# Designing a minibinder against Cas2

The target is the CRISPR-associated endoribonuclease Cas2 from a Thermoprotei archaeon.

Target sequence: MRVVVVFDIPVGYDWLRDELRERLKDFGGVFLQRSVYEIECDWSVFEKLLRVVESVLRKGAGRVDFIFPCGKCYSGIRVIGGELD

Starting binder sequence: SNVIYIIRIFKNGSGEMVIVRILLVADEDGNTITVSVSATDSDDNDLTVEELKNDKDSASFKVIDKDGKVLAVVEVDKKTMSASVFPVSN

Here is the predicted structure of the unmutated complex.
């Protein structure tokens, strides 16, 4: 299944944001744009990811959204502009 | 029909971890026709979700712990097929 991950980590928590990015990459996360990653995984892998993200946020602050678009919704995603880091 | 499933994990103002799960289903015109909201704490215990409003244009829910404390408010805009979660710290 496909998961879009959106996060918002407050200023002053760069170490937490860096950890979150590393954990998302460990689970096969692909950078879409600033604070947005995409992961293709099954539910058993996602449940592990959810626990890892919960553990990361417990150390500090912020929020994470996991968005599971249907195939039609996913194909409707529009990219406008260039790549940003 | 179009389906969006959202999981939002956050801390409320009291430092409590809340996991909110939102399922939105829309018709072919993009109008939201089904809204389902559930929530758990960081130990996977179910939290009560109380529907405040659910009409043609919008829906509202509050997330409540076992003691009746409101932890968050969920607001759904049915026309845009979107949801917002507002932590509550009382």
């Amino acid at each position: 299944m496909r998961v879009v991950v959106v996060f918002d980590i407050p200023v002053g928590y760069d170490w937490l944001r860096d950890e979150l990015r590393e954990r998302l990459k460990d689970f096969g996360g692909v950078f879409l744009q600033r604070s947005v990653y995409e992961i293709e995984c099954d539910w058993s892998v996602f449940e592990k990811l959810l626990r890892v993200v919960e553990s990361v946020l417990r150390k500090g602050a912020g929020r994470v959204d996991f968005i599971f678009p249907c195939g039609k919704c996913y194909s409707g995603i529009r990219v406008i502009g260039g790549e940003l880091d | 029909s179009n389906v969006i499933y959202i999981i939002r994990i956050f801390k409320n103002g009291s430092g409590e971890m809340v996991i909110v799960r939102i399922l939105l289903v829309a018709d072919e015109d993009g109008n939201t026709i089904t809204v389902s909201v559930s929530a758990t704490d960081s130990d996977d215990n179910d939290l009560t979700v109380e529907e405040l409003k659910n009409d043609k244009d919008s829906a509202s829910f509050k997330v409540i712990d076992k003691d009746g404390k409101v932890l968050a408010v969920v607001e759904v805009d049915k026309k845009t097929m979107s949801a917002s979660v507002f932590p509550v710290s009382n």

Every structure here, and every verdict on whether a mutation helps, harms or leaves binding alone, is computed rather than measured.

## The first strand and the target's aromatic patch

What does Y5->F/I7->V/I19->R do to the starting binder? Y5 rests on target W43 and F68, I7 on target F46, F66 and F68, and both pair with the target's backbone. I19 meets target E54.

The mutations are predicted to impair binding, so the start remains the working design. No reliable bound arrangement emerges, leaving no contacts to show which mutation is responsible.

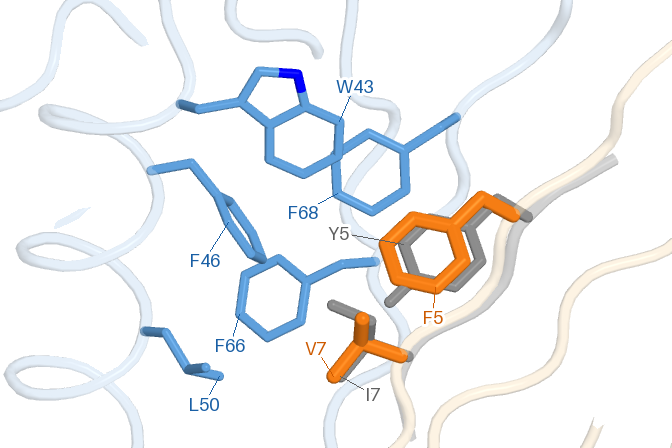
Binder I7->V and Y5->F near target W43, F46, F66 and F68, with old side chains gray, new ones orange and target residues blue. Only one of the repeated predictions is pictured each time, with dashes for its possible hydrogen bonds; the text goes by what most predictions agree on, which may be fewer bonds.

How does the binder respond to N2->D/I19->E, when N2 lies against target C73 and I19 against target E54?

Predicted binding is about the same, and the working design stays. D2 moves to target C70, binder V3 loses its backbone hydrogen bond to that residue, and E19 sits near the like charge of target E54. Any repulsion appears to be small or offset.

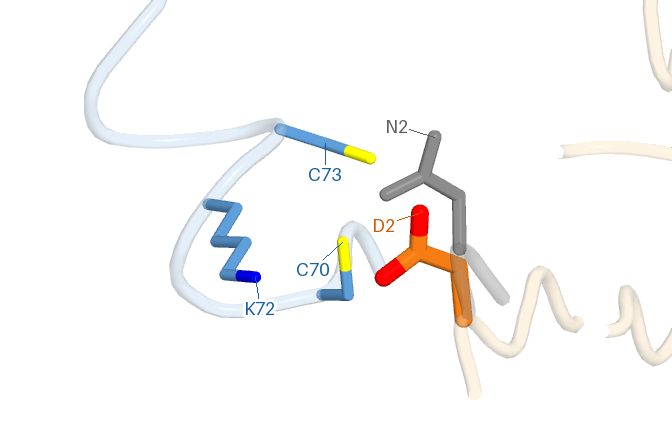
Binder N2->D with target C70, K72 and C73.

## The middle of the strand, opposite target R63 and D65

What follows from R8->I/I9->V? Binder R8 forms a salt bridge with target D65 but lies near the positive R63. Binder I9 touches target E54, L57 and F66 and pairs with the V64 backbone.

This pair is predicted to improve binding and enters the working design. I8 lies against target R63 and D65, V9 keeps all its predecessor's contacts except E54, and the backbone of binder V85 gains a hydrogen bond to target R63. Relieving repulsion between the arginines may outweigh the lost salt bridge, though valine could also contribute.

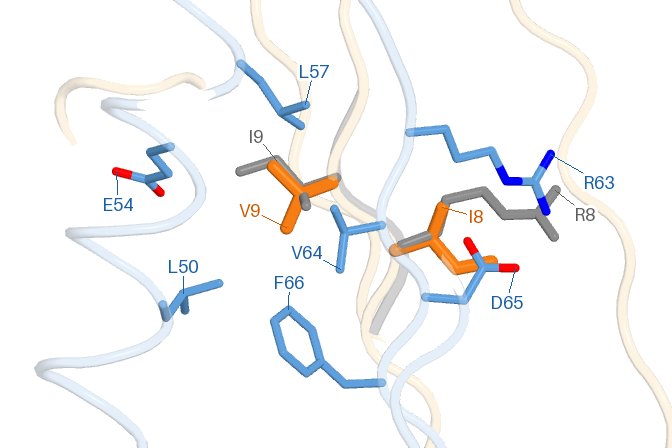
Binder I9->V and R8->I with target E54, L57, R63, D65 and F66.

Does I4->A/F10->Y matter, given that binder I4 only grazes target F68 and binder F10 leans on target R63?

The variant underperforms in silico and is dropped. A4 and Y10 keep those contacts, while binder V9, K11 and M17 add contacts with target E54, G60 and R58, respectively. These changes do not explain the decline.

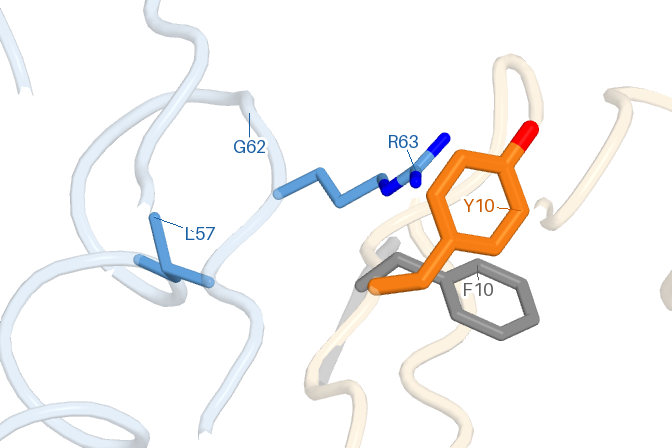
Binder F10->Y with target L57, G62 and R63.

What about I8->L/F10->I? Both old residues touch target R63, and I8 also meets target D65.

The swap is expected to reduce affinity sharply and is not kept. I10 still reaches target R63, but L8 touches only D65. Binder V3 loses its backbone bond to target C70, and binder V9 leaves target F66. Different side-chain shapes may seat the strand less well, even though both remain hydrophobic.

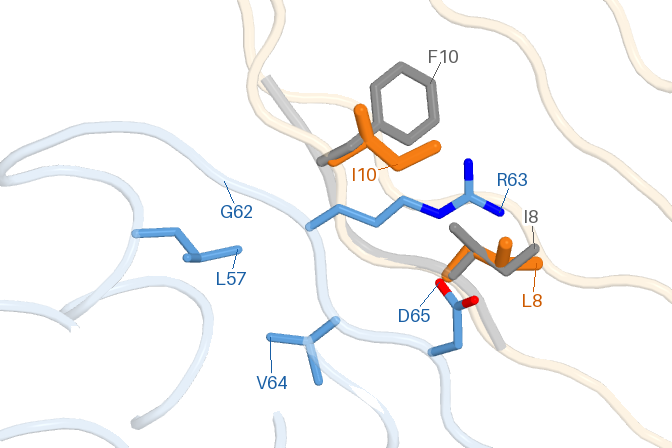
Binder I8->L and F10->I with target R63, V64 and D65.

How does I8->S/M17->L fare? Binder I8 sits against target R63 and D65, and M17, on the binder's second strand, against target E54 and L57.

It outperforms the working design in silico and replaces it. S8 hydrogen-bonds to target R63 and D65, and L17 touches target E54 and R58, although binder V9 and F10 lose their contacts with target F66 and R63, respectively. A small hydroxyl that both donates and accepts hydrogen bonds plausibly suits the charged pair, but its share cannot be separated from leucine's.

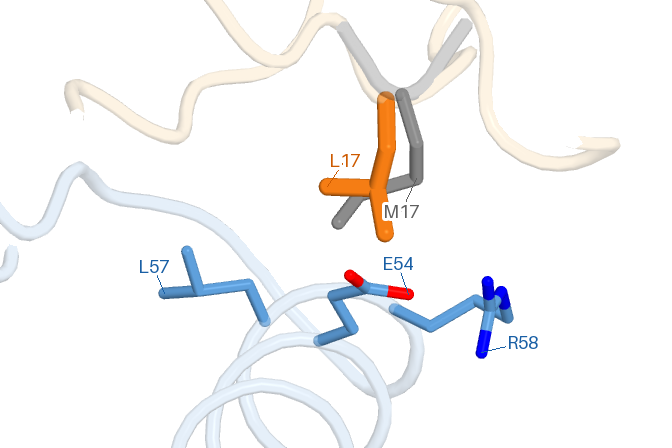
Binder M17->L with target E54, L57 and R58.

## Along the strand, from target W43 to the loop at G60

What comes of Y5->E/S8->I? Binder Y5 covers target W43 and F68, while binder S8 hydrogen-bonds to target R63 and D65.

The pair is predicted to destabilize the complex severely and is discarded. E5 keeps its side-chain and backbone contacts with target F68 but loses W43, and I8 touches the charged pair without hydrogen bonds. Since an earlier working design carries I8, a short, charged side chain on the aromatic patch is the likelier cause.

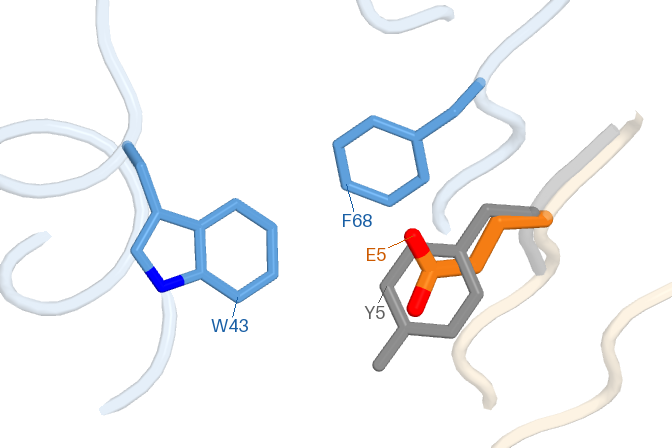
Binder Y5->E with target W43 and F68.

Where does V9->F/R21->K lead? Binder V9 touches target L57 and pairs with the V64 backbone, while binder R21 just brushes target L50.

Predicted affinity falls steeply, and the working design stands. The binder shifts: F9 meets target E54, L57 and R58 and pairs with G62 instead, K21 forms a salt bridge with target E54, and binder Y5 leaves target W43. The ring may be too bulky for valine's place.

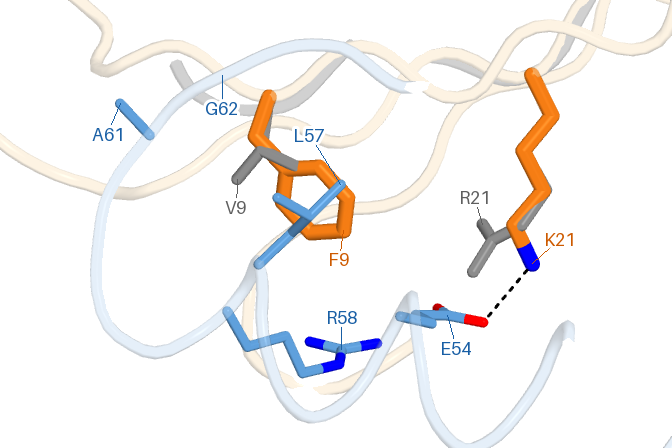
Binder V9->F and R21->K with target E54, L57, R58 and G62, the old binder overlaid on the new pose.

What is the effect of K11->V/V85->T? Binder K11 lies along target R58 and hydrogen-bonds to the backbone of L57, R58 and G60. The backbone of binder V85 bonds to target R63.

Modelled binding is essentially unchanged, and neither mutation is kept. V11 touches target L57 and pairs with the G62 backbone, while T85 preserves the bond to target R63. The new strand pairing may compensate for lysine's lost bonds.

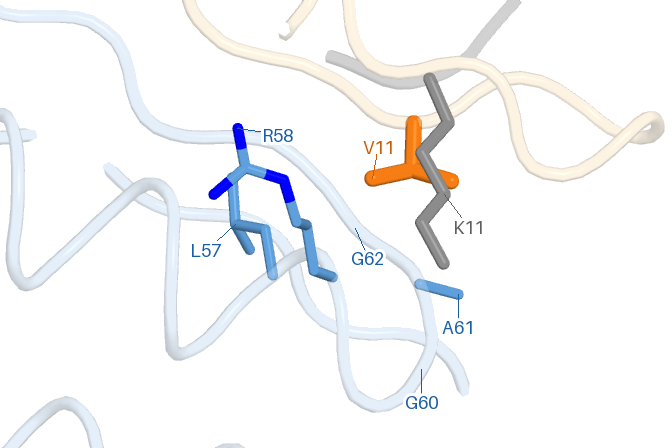
Binder K11->V with target L57, R58, G60 and G62.

And K11->P/R21->Q, which replaces the same lysine at target L57, R58 and G60, along with the arginine that skims target L50?

These mutations are predicted to impair binding greatly and are set aside. P11 hardly reaches target G62, and Q21 has no lasting partner. Proline offers neither a side-chain amine nor a backbone NH, so it probably removes hydrogen bonds without supplying replacements.

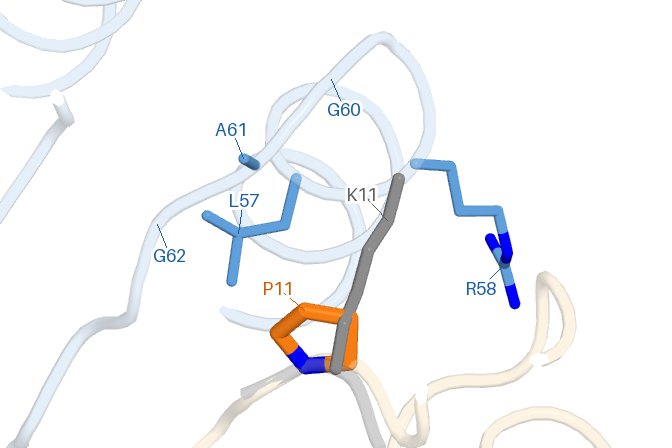
Binder K11->P with target L57, R58, G60 and G62.

How does I7->L/K11->M compare? Binder I7 nestles among target F46, F66 and F68, and binder K11 bonds to the target backbone at L57, R58 and G60.

It underperforms in silico, so I7 and K11 stay. L7 trades target F68 for L50, while M11 touches target L57, R58 and A61 and pairs with G62. Because valine is tolerated at position 11 with that same pairing, suspicion leans toward leucine, which favors strands less than isoleucine does.

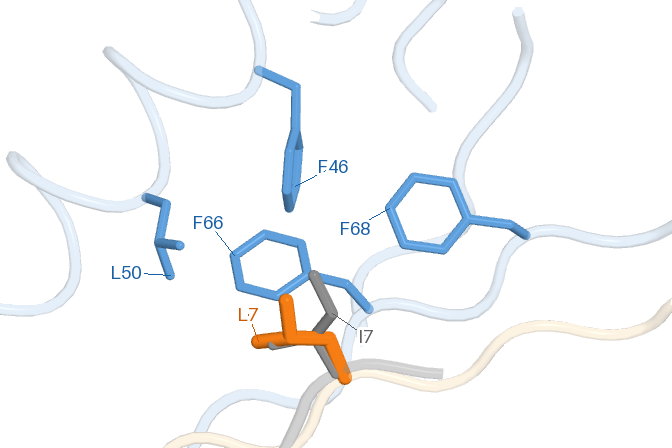
Binder I7->L with target F46, L50, F66 and F68.

## The target's helix and the strand beside it

What happens with I19->Y/D44->Y? Binder I19 touches target E54, and D44, in a binder loop, forms a salt bridge with target R51.

Expected affinity holds level, and the working design is retained. Y19 and Y44 hydrogen-bond to those same partners, while binder K11 loses its hold on target R58. Gains and losses may cancel.

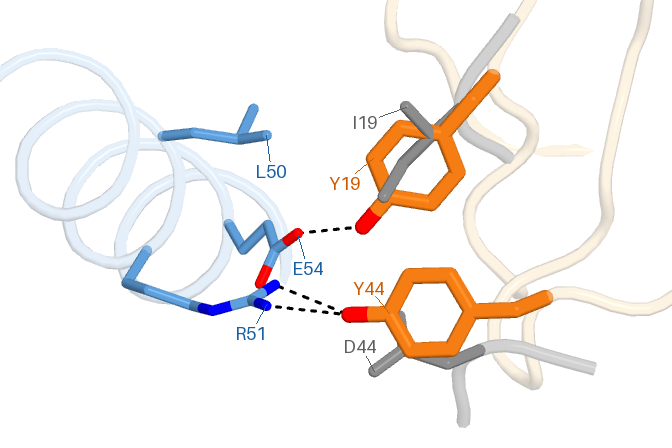
Binder I19->Y and D44->Y with target L50, R51 and E54.

What does I7->P/L17->R bring? Binder I7 contacts target F46, F66 and F68 and pairs with the F66 backbone. Binder L17 lies against target E54 and R58.

The change is predicted to destabilize the complex and is not adopted. The binder docks differently, with P7 paired to target V64 and R17 bonded to the backbone of target R58, K59 and G60. Proline's missing NH probably disrupts the original strand pairing, though arginine may also draw the binder along.

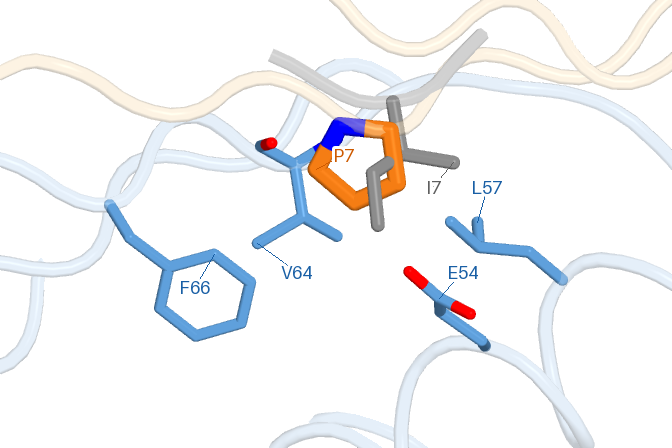
Binder I7->P with target E54, L57, V64 and F66, the old binder overlaid on the new pose.

How does V3->M/Y5->R/N12->D turn out? Binder V3 pairs with the backbone of target C70, binder Y5 rests on target W43 and F68, and binder N12 has no consistent contact.

The trio is expected to enhance affinity and joins the working design. R5 keeps tyrosine's contacts, including the backbone bond to target F68, plausibly because arginine's long chain and flat, charged tip suit aromatic rings. M3 only skims target F68, P69 and C70, D12 finds no steady partner, and binder I4 leaves target C73. The contacts do not reveal the source of the gain.

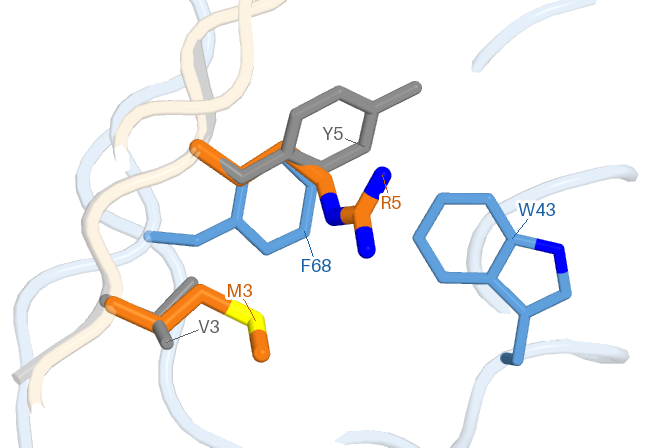
Binder Y5->R and V3->M with target W43 and F68.

What results from V9->F/D44->W, where binder V9 touches target L57 and binder D44 forms a salt bridge with target R51?

This variant underperforms by a wide margin in silico and is dropped. F9 retains its pairing with target V64 and contacts L50, E54, L57 and F66, while W44 lies against target R51 without a salt bridge. Binder R5, L17 and P87 lose target W43, R58 and R63, respectively. Tyrosine is tolerated at position 44, so bulk at position 9 is again the likelier problem.

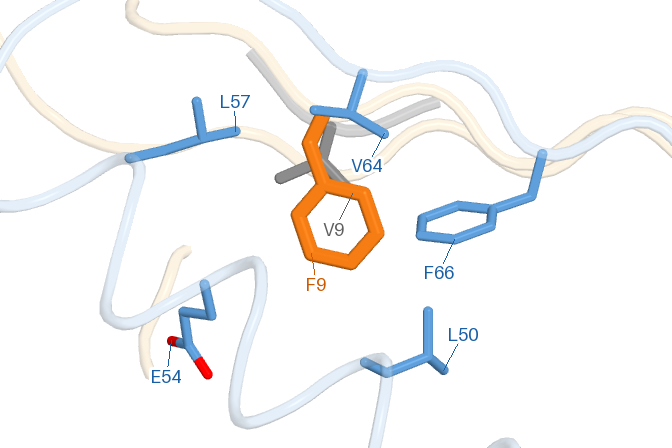
Binder V9->F with target L50, E54, L57, V64 and F66.

Does S8->G/R21->N make a difference? Binder S8 hydrogen-bonds to target R63 and D65, and binder R21 lightly touches target L50.

A large loss of affinity is predicted, and both mutations are rejected. G8 only grazes target V64 and D65, N21 makes no stable contact, and binder P87 leaves target R63. Glycine removes the hydroxyl and may loosen the strand, although losing R21 could matter too.

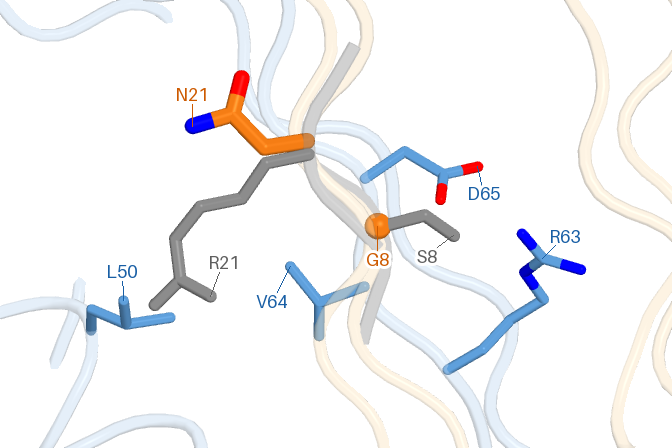
Binder S8->G and R21->N with target L50, R63, V64 and D65.

What do the lysines of R5->K/L17->K do? Binder R5 lies on target W43 and F68, and binder L17 on target E54 and R58.

They are predicted to impair binding and are not carried forward. In a different pose, K5 takes the place binder I7 usually holds, pairing with target F66, while K17 bonds to the backbone of target R58, K59 and G60. Arginine at position 17 makes the same bonds, suggesting that a positive charge there encourages the strand to slip.

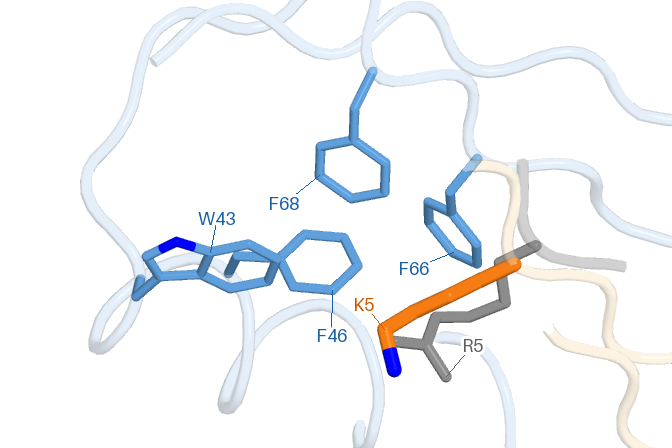
Binder R5->K with target W43, F46, F66 and F68, the old binder overlaid on the new pose.

## The edges of the interface

How does the complex take F10->I/I19->F/P87->D? Binder F10 brushes target G62 and R63, while binder I19 and P87 rest on target E54 and R63, respectively.

The round is neutral in silico, leaving the working design in place. I10 meets target R63, F19 adds target L50, and D87 scarcely reaches target R63. Binder S8 and K11 lose their bonds to target R63 and R58, respectively, perhaps offsetting the added packing.

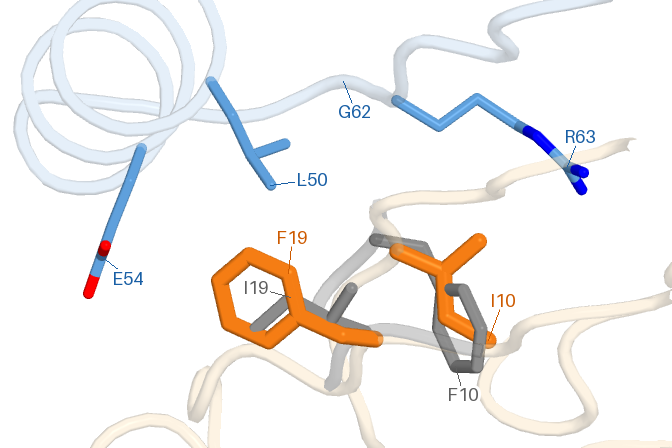
Binder I19->F and F10->I with target L50, E54, G62 and R63.

What of M3->R/D44->E, with binder M3 skimming target F68, P69 and C70, and binder D44 bridging to target R51?

Binding is predicted to stay much the same, so neither is adopted. R3 remains peripheral and E44 preserves the salt bridge, which probably explains the tolerance.

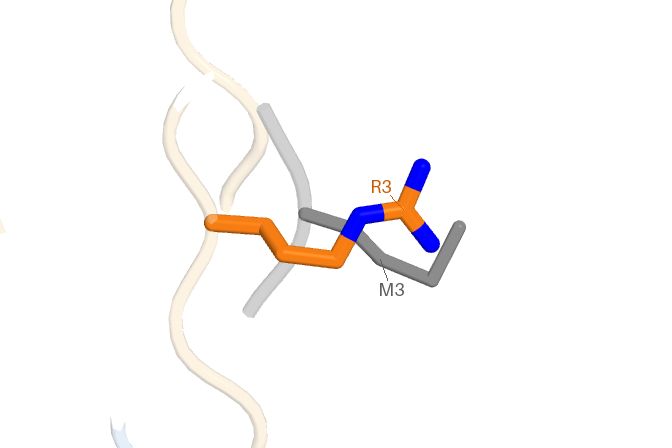
Binder M3->R, with no target residue near enough to be drawn.

## The whole interface

The best design overall carries V3->M/Y5->R/R8->S/I9->V/N12->D/M17->L. It far outperforms the start in silico, and its interface is modelled with confidence.

Final binder sequence: SNMIRIISVFKDGSGELVIVRILLVADEDGNTITVSVSATDSDDNDLTVEELKNDKDSASFKVIDKDGKVLAVVEVDKKTMSASVFPVSN

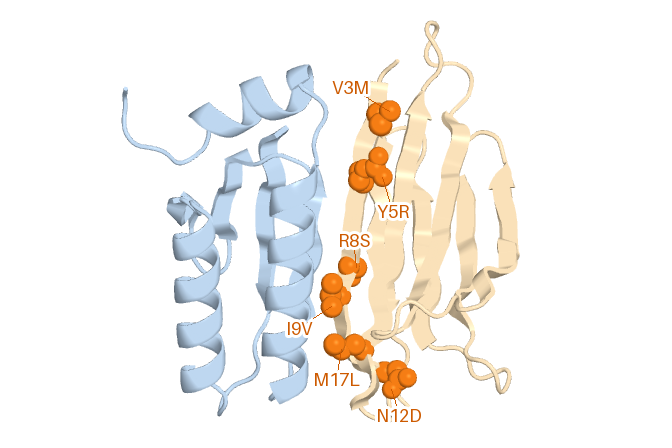
The final complex, with the target pale blue, the binder pale orange and side chains that differ from the start as orange spheres.

The predictions favor a binder strand whose positions 5, 7 and 9 pair with the backbone of target F68, F66 and V64. Since mutations always come in groups, individual preferences are inferences. Binder position 5 does best with arginine or tyrosine spanning target W43 and F68, position 7 with isoleucine among the aromatic rings, position 8 with serine bridging target R63 and D65, and position 9 with a compact hydrophobic residue such as valine.

Around this core, the models favor binder K11 at the end of the target's helix, with valine a tolerated alternative, and binder L17 against target E54 and R58. Binder positions 3, 19 and 44 accept more variety.

The predictions argue against proline or glycine in the pairing strand, glutamate at binder position 5, a bulky ring at 9 and a positive charge at 17. Binder R21 is also worth keeping: it makes little contact, yet every variant replacing it fares far worse in silico, albeit always alongside another suspect mutation.